# Nanobody mutations against an AfsR/SARP family transcriptional regulator

The target was an AfsR/SARP family transcriptional regulator from Mycobacterium ulcerans.

Target sequence: GRPYSAINELEELATEHPYHEPLWVPLITAYYVAERQLDALNACRQLTRSLAEDLGIAPGPTIRALQEQILRQEPPNVTEAAQLHAHRTIAALQKL

Starting nanobody (numbered sequentially, not by an antibody scheme): QVQLVETGGGSVQAGDSLTLSCAASERLSNLVVVGWYRQVPGKEREPVAALLIDTNYPNYADSVEGRFTISRDNAKNTMYLRMSSLKPEDTAVYYCAALTRLSPYSVKRYWGQGTQVTVSS

Modelled complex:
């Protein structure tokens, strides 16, 4: 679908699978590409808080690198591999 | 209400492998997360590995990434921690843990009694 409709789907899936970091990568990236920097950073913070409070775990390196990219205001770099990952993640979770 | 029992701890040499088991009193599919934590005397319990039940997605502490593998066998209601390339700094009491959802707003965590792993130089 369109980028905004993908964000809605990702947000719904993130509610259902709040600890599944591979889902949060495309969601945070979509916020950042849409120039929603505050939403991207808030999503990073929400994931970090949920992992820490419920699991005692910090986010993995992919989330940490994405957060650093956003904090430095580096241009988003959406590759074909990242888009394929996002589509596969959404499809796999919607089949559950 | 979830009871967890660890087995498989012991004493090994640096470089050896060891697999811990954790039997749960409930079906693993009823849980949200299962995981392993460890504690050295005088320090806080620290996370080692966690496994999301619905997606089968594992998370590892940086110190064990690439050396440890968390897995499960739903038929046996058992989760495992396969530890390879063990180092003396992996010496600790290892606890399995499970997380259940009590309500949309709260979770409940359960702990096992722990099993000692000792790695000698």

All structures and binding effects described here were predicted by computation, not measured in the laboratory.

## Y to M at position 57

Mutating Y to M at position 57, in CDR2, was expected to reduce affinity sharply relative to the starting design, the initial template. Y57 had packed against target H20, E21 and P22, whereas the variant could not be placed reliably. A flexible methionine probably could not replace the flat ring.

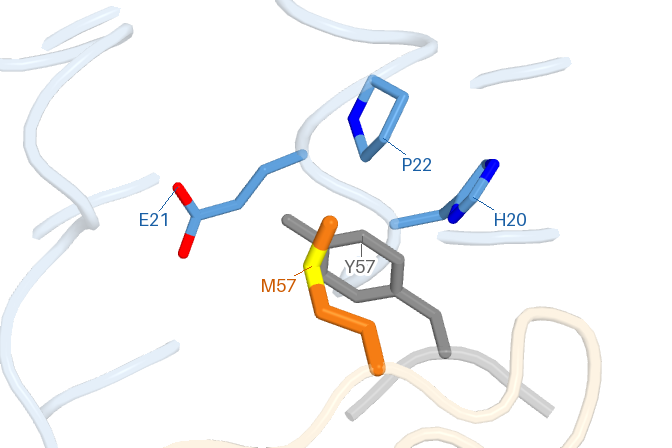
Y to M at position 57 near target H20, E21 and P22, with the old side chain gray, the new one orange and target residues blue. These views use one predicted model apiece and draw its polar contacts as dashes; the text counts only contacts that most of the models share.

## R to Y at position 101

A large reduction in affinity was predicted for R to Y at position 101, in CDR3. The arginine had only grazed target Y19, yet the variant had no dependable binding pose. So light a contact did not explain the loss.

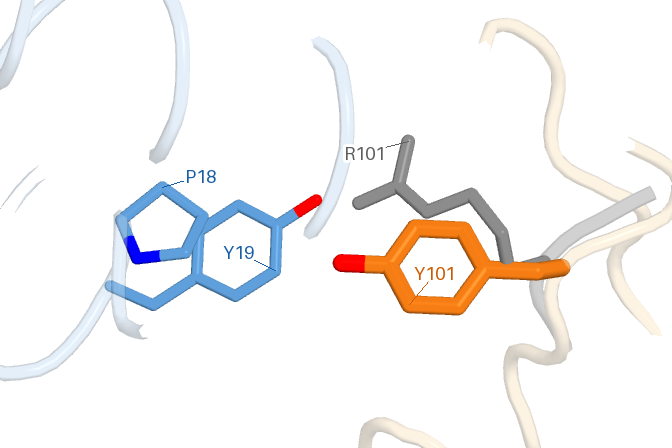
R to Y at position 101, overlaid on the template's pose, near target P18 and Y19.

## L to G at position 52

Changing L to G at position 52, in CDR2, was expected to reduce affinity. Leucine had rested against target Y19 and H20, while glycine made no lasting contact. Binder T55 gained packing against target H17 but lost its hydrogen bond to H20, and binder L99 lost its packing against Y19. The leucine therefore seemed to support neighboring contacts as well as its own.

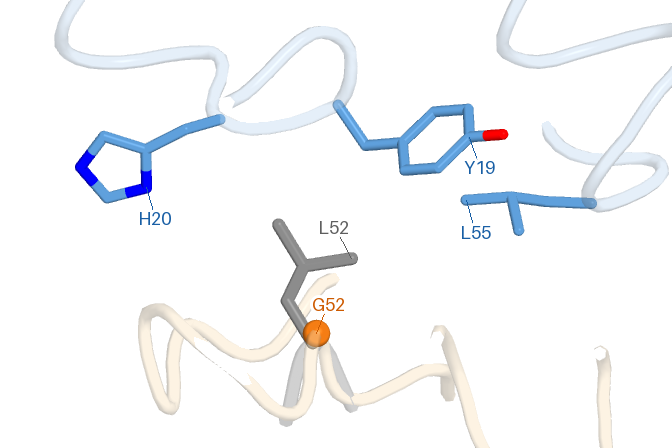
L to G at position 52 near target Y19, H20 and L55.

## V to A at position 107

Predicted affinity fell with V to A at position 107, in CDR3. Valine had lightly touched target Y19 and D54, and with alanine the binding pose became uncertain. The smaller side chain may have left a gap.

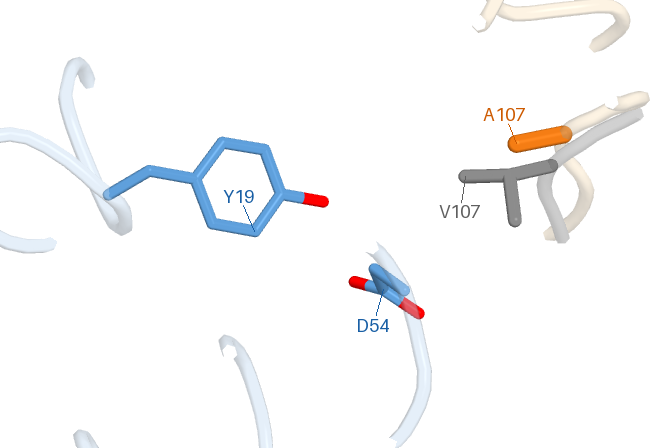
V to A at position 107 near target Y19 and D54.

## T to R at position 55

The mutation of T to R at position 55, in CDR2, was expected to reduce affinity greatly. Threonine had both hydrogen-bonded to target H20 and packed against it. No reliable complex emerged with arginine, whose long, charged side chain was probably a poor match for this close contact.

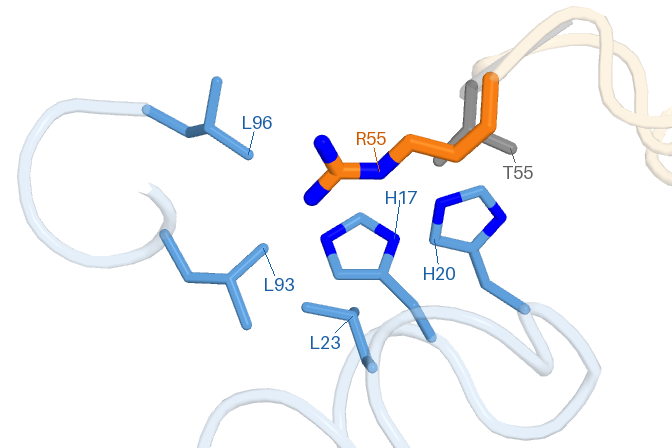
T to R at position 55 near target H17, H20, L23, L93 and L96.

## Y to R at position 57

With Y to R at position 57, expected affinity dropped steeply. The tyrosine's packing against target H20, E21 and P22 gave way to an uncertain pose. Arginine could in principle pair with the acidic E21, but that apparently did not make up for the ring.

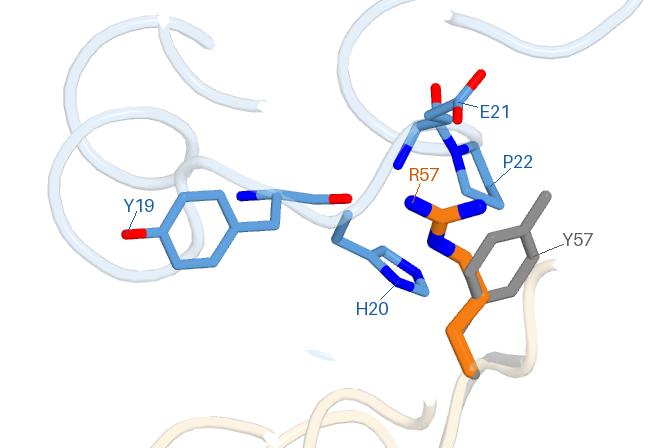
Y to R at position 57, overlaid on the template's pose, near target Y19, H20, E21 and P22.

## T to S at position 55

Replacing T with S at position 55 was expected to reduce affinity substantially. Serine retained a hydroxyl like the one threonine offered target H20, yet the variant found no convincing pose. Threonine's methyl group may have been needed for packing or for orienting the hydrogen bond.

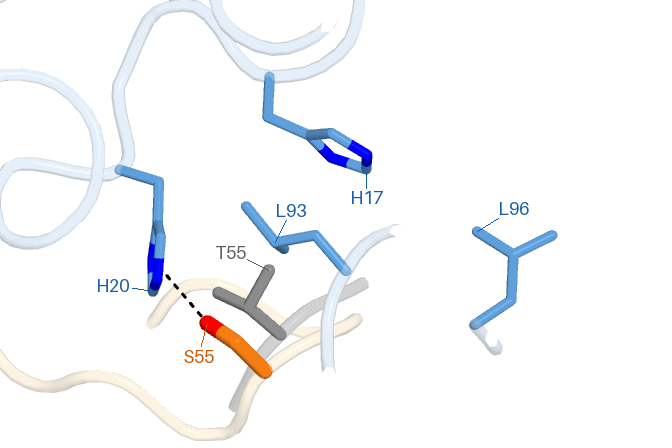
T to S at position 55 near target H17, H20, L93 and L96.

## V to Y at position 107

For V to Y at position 107, the prediction was a major reduction in affinity. Valine's light contact with target Y19 and D54 gave way to a poorly defined complex. Since smaller and larger side chains both fared worse, the space seemed suited to something of valine's size.

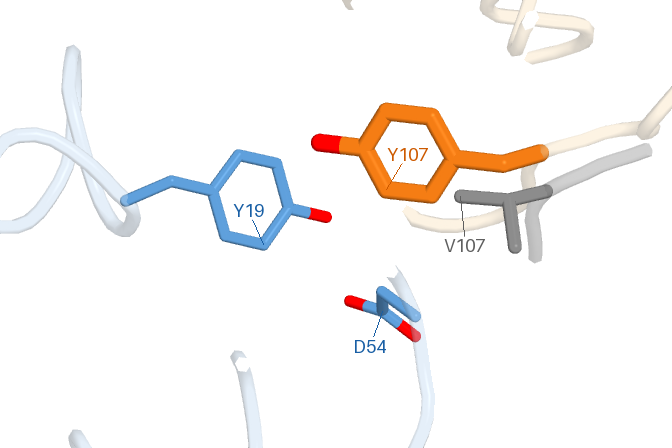
V to Y at position 107 near target Y19 and D54.

## D to K at position 54

Mutating D to K at position 54, in CDR2, was expected to enhance affinity. Aspartate had hydrogen-bonded to target H17, whereas lysine packed against it. The positive charge may also have suited the nearby target E16, although no salt bridge appeared. This variant became the template.

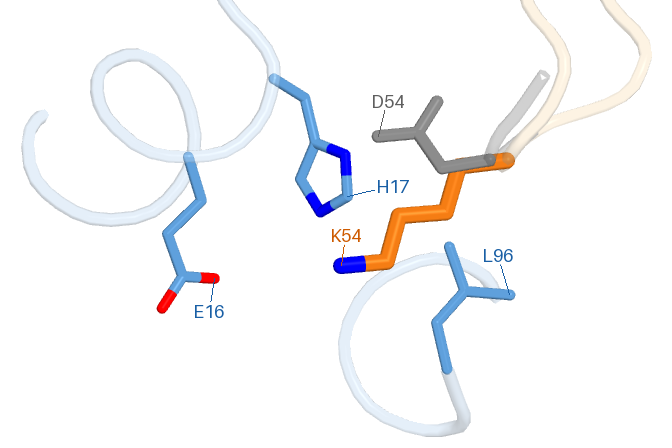
D to K at position 54 near target E16, H17 and L96.

## Y to E at position 57

Compared with the K54 template, Y to E at position 57 was expected to reduce affinity severely. Y57 packed against target H20 and P22 in this template, but the glutamate variant had no reliable placement. It lacked the ring and may also have been repelled by target E21.

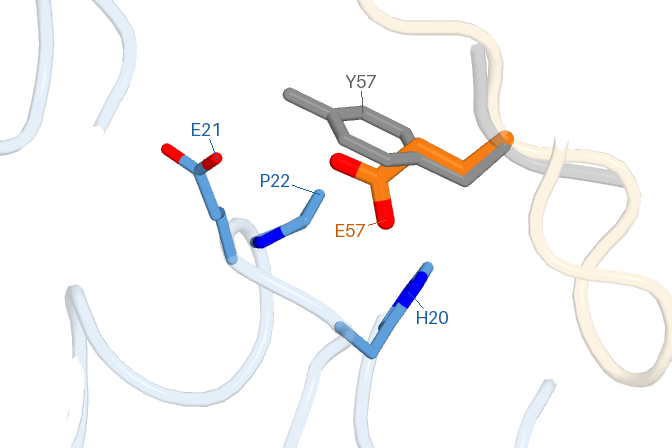
Y to E at position 57, overlaid on the template's pose, near target H20, E21 and P22.

## Y to M at position 57, alongside K54

On the new template, Y to M at position 57 again brought a large predicted reduction in affinity. Without the tyrosine against target H20 and P22, the pose was uncertain. K54 did not compensate, and hydrophobicity alone appeared insufficient here.

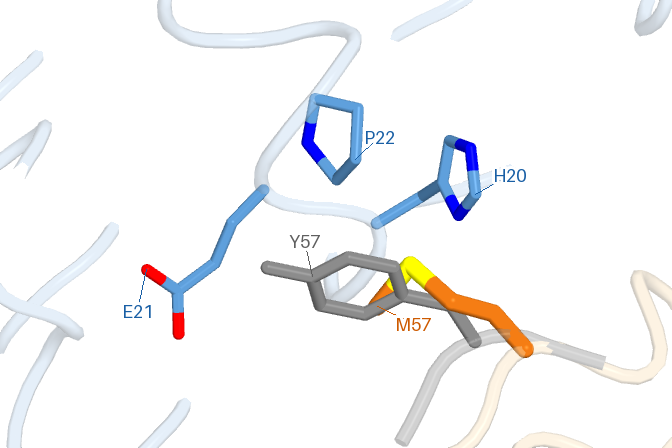
Y to M at position 57 in the K54 template, near target H20, E21 and P22.

## R to S at position 101

Expected affinity was far lower after R to S at position 101. Arginine had merely brushed target P18 and Y19, but serine left the complex ill-defined. The contacts again offered little explanation, though arginine may have helped to shape CDR3.

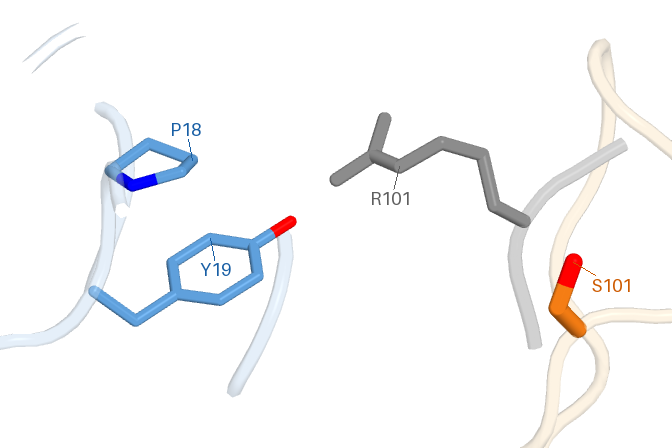
R to S at position 101 near target P18 and Y19.

## Y to D at position 57

The change from Y to D at position 57 was expected to reduce affinity strongly. The variant had no trustworthy pose. Short, charged aspartate presumably could not cover target H20 and P22 as tyrosine had.

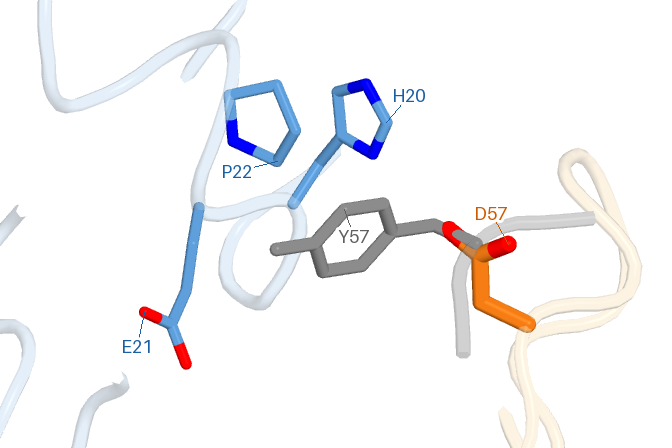
Y to D at position 57 near target H20, E21 and P22.

## Y to F at position 57

Exchanging Y for F at position 57 was expected to leave affinity about the same. Phenylalanine kept the packing against target H20 and P22 and also reached E21. Together with the other mutations here, this suggested that the aromatic ring mattered and the hydroxyl was dispensable. The template kept Y57.

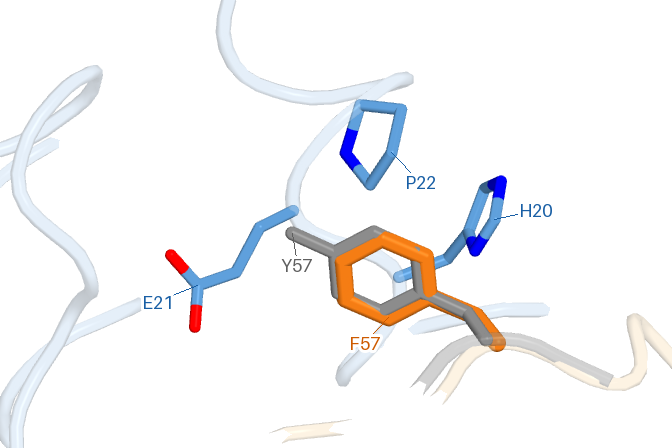
Y to F at position 57 near target H20, E21 and P22.

## V to A at position 33

Mutating V to A at position 33, in CDR1, was expected to enhance affinity greatly. Valine had packed against target Y19 and L55, while alanine only skimmed L55. Elsewhere, binder A50 gained packing against target I57, binder L99 gained packing against target L55, and binder N59 formed a hydrogen bond to the backbone of target A58. Binder R109 lost its hydrogen bond to the backbone of target D54.

The smaller side chain probably let the target loop settle more closely against the nanobody. This variant, carrying A33 and K54, became the template.

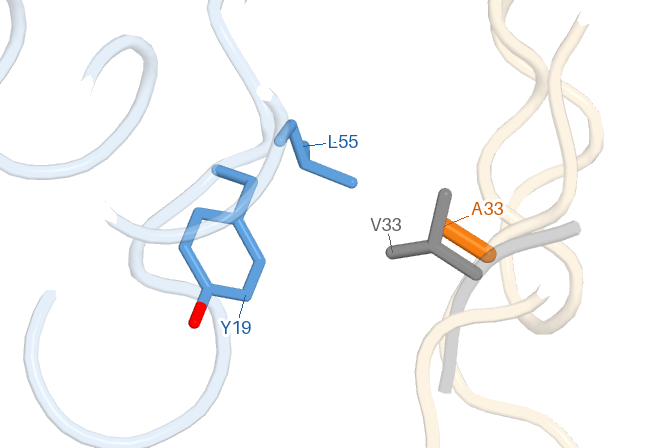
V to A at position 33 near target Y19 and L55.

## R to E at position 109

A steep fall in affinity was predicted for R to E at position 109, in CDR3. In the template, arginine packed against target L55 and hydrogen-bonded to its backbone. The variant could not be positioned with confidence. Glutamate could not donate that bond and was probably repelled by target E53 and D54.

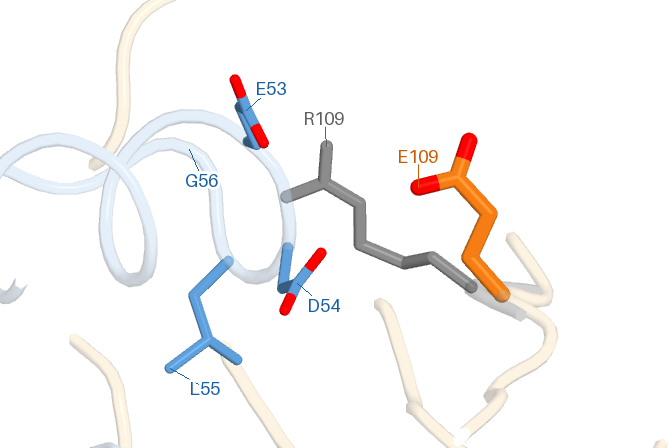
R to E at position 109, overlaid on the template's pose, near target E53, D54, L55 and G56.

## S to T at position 106

Little change in affinity was expected from S to T at position 106, in CDR3. Neither residue made a lasting contact with the target, which likely explained the tolerance. The template kept S106.

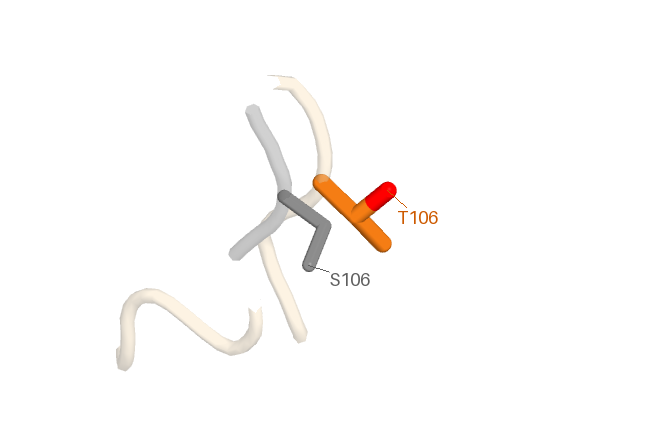
S to T at position 106, with no target residue close enough to be drawn.

## R to P at position 101

Substituting P for R at position 101 was expected to reduce affinity considerably. Arginine's faint contact with target Y19 disappeared, and binder L99 also stopped packing against Y19. Binder R109 traded its hydrogen bond to the backbone of target L55 for one to the backbone of target E53. These shifts were consistent with R101 supporting the shape of CDR3, and the template kept it.

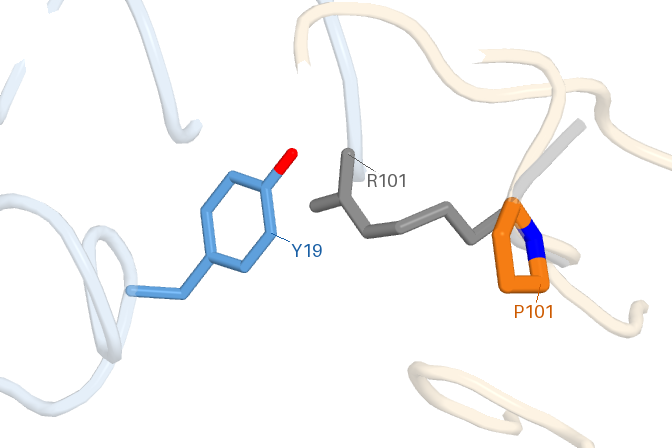
R to P at position 101 near target Y19.

## The final design

The best design combined D to K at position 54 with V to A at position 33. It had a confidently modelled interface and was expected to have much higher affinity than the starting nanobody.

Final sequence: QVQLVETGGGSVQAGDSLTLSCAASERLSNLVAVGWYRQVPGKEREPVAALLIKTNYPNYADSVEGRFTISRDNAKNTMYLRMSSLKPEDTAVYYCAALTRLSPYSVKRYWGQGTQVTVSS

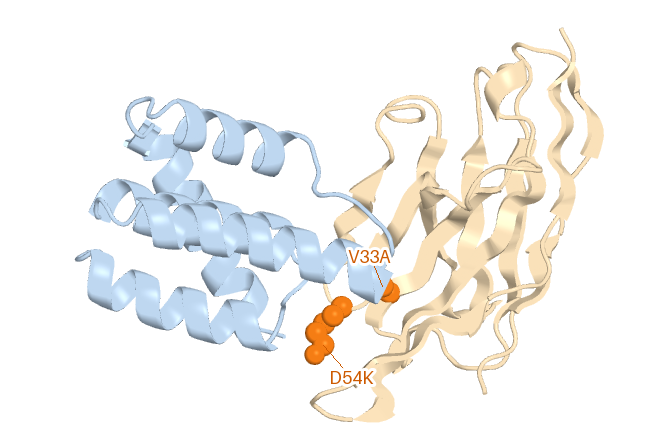
The final complex, with the target pale blue, the binder pale orange and the mutated side chains A33 and K54 as orange spheres.

## What the predictions favored against this target

Around target Y19 to P22, the predictions favored hydrophobic packing by binder V32, L52 and L99 against Y19, and threonine at binder position 55 to hydrogen-bond and pack with H20. Binder position 57 called for an aromatic ring, Y or F, against H20, E21 and P22.

Around target D54 to A58, binder Y37 and R109 hydrogen-bonded to the backbone of L55, and binder N59 to the backbone of A58 and to E21. Binder P47, A50 and N59 packed against target I57, V107 against target D54, and L99 against target D54 and L55. Nearby, binder D62 formed a salt bridge with target R64. Of these binder positions, only 107 and 109 were mutated, favoring a mid-sized valine and a positive arginine respectively.

Elsewhere on the binder, the predictions preferred a small alanine at 33, lysine over aspartate at 54, and arginine at 101 despite its slight contact. They argued against non-aromatic residues at 57, glycine at 52, a negative charge at 109, and either shrinking or enlarging the side chains at 55 and 107.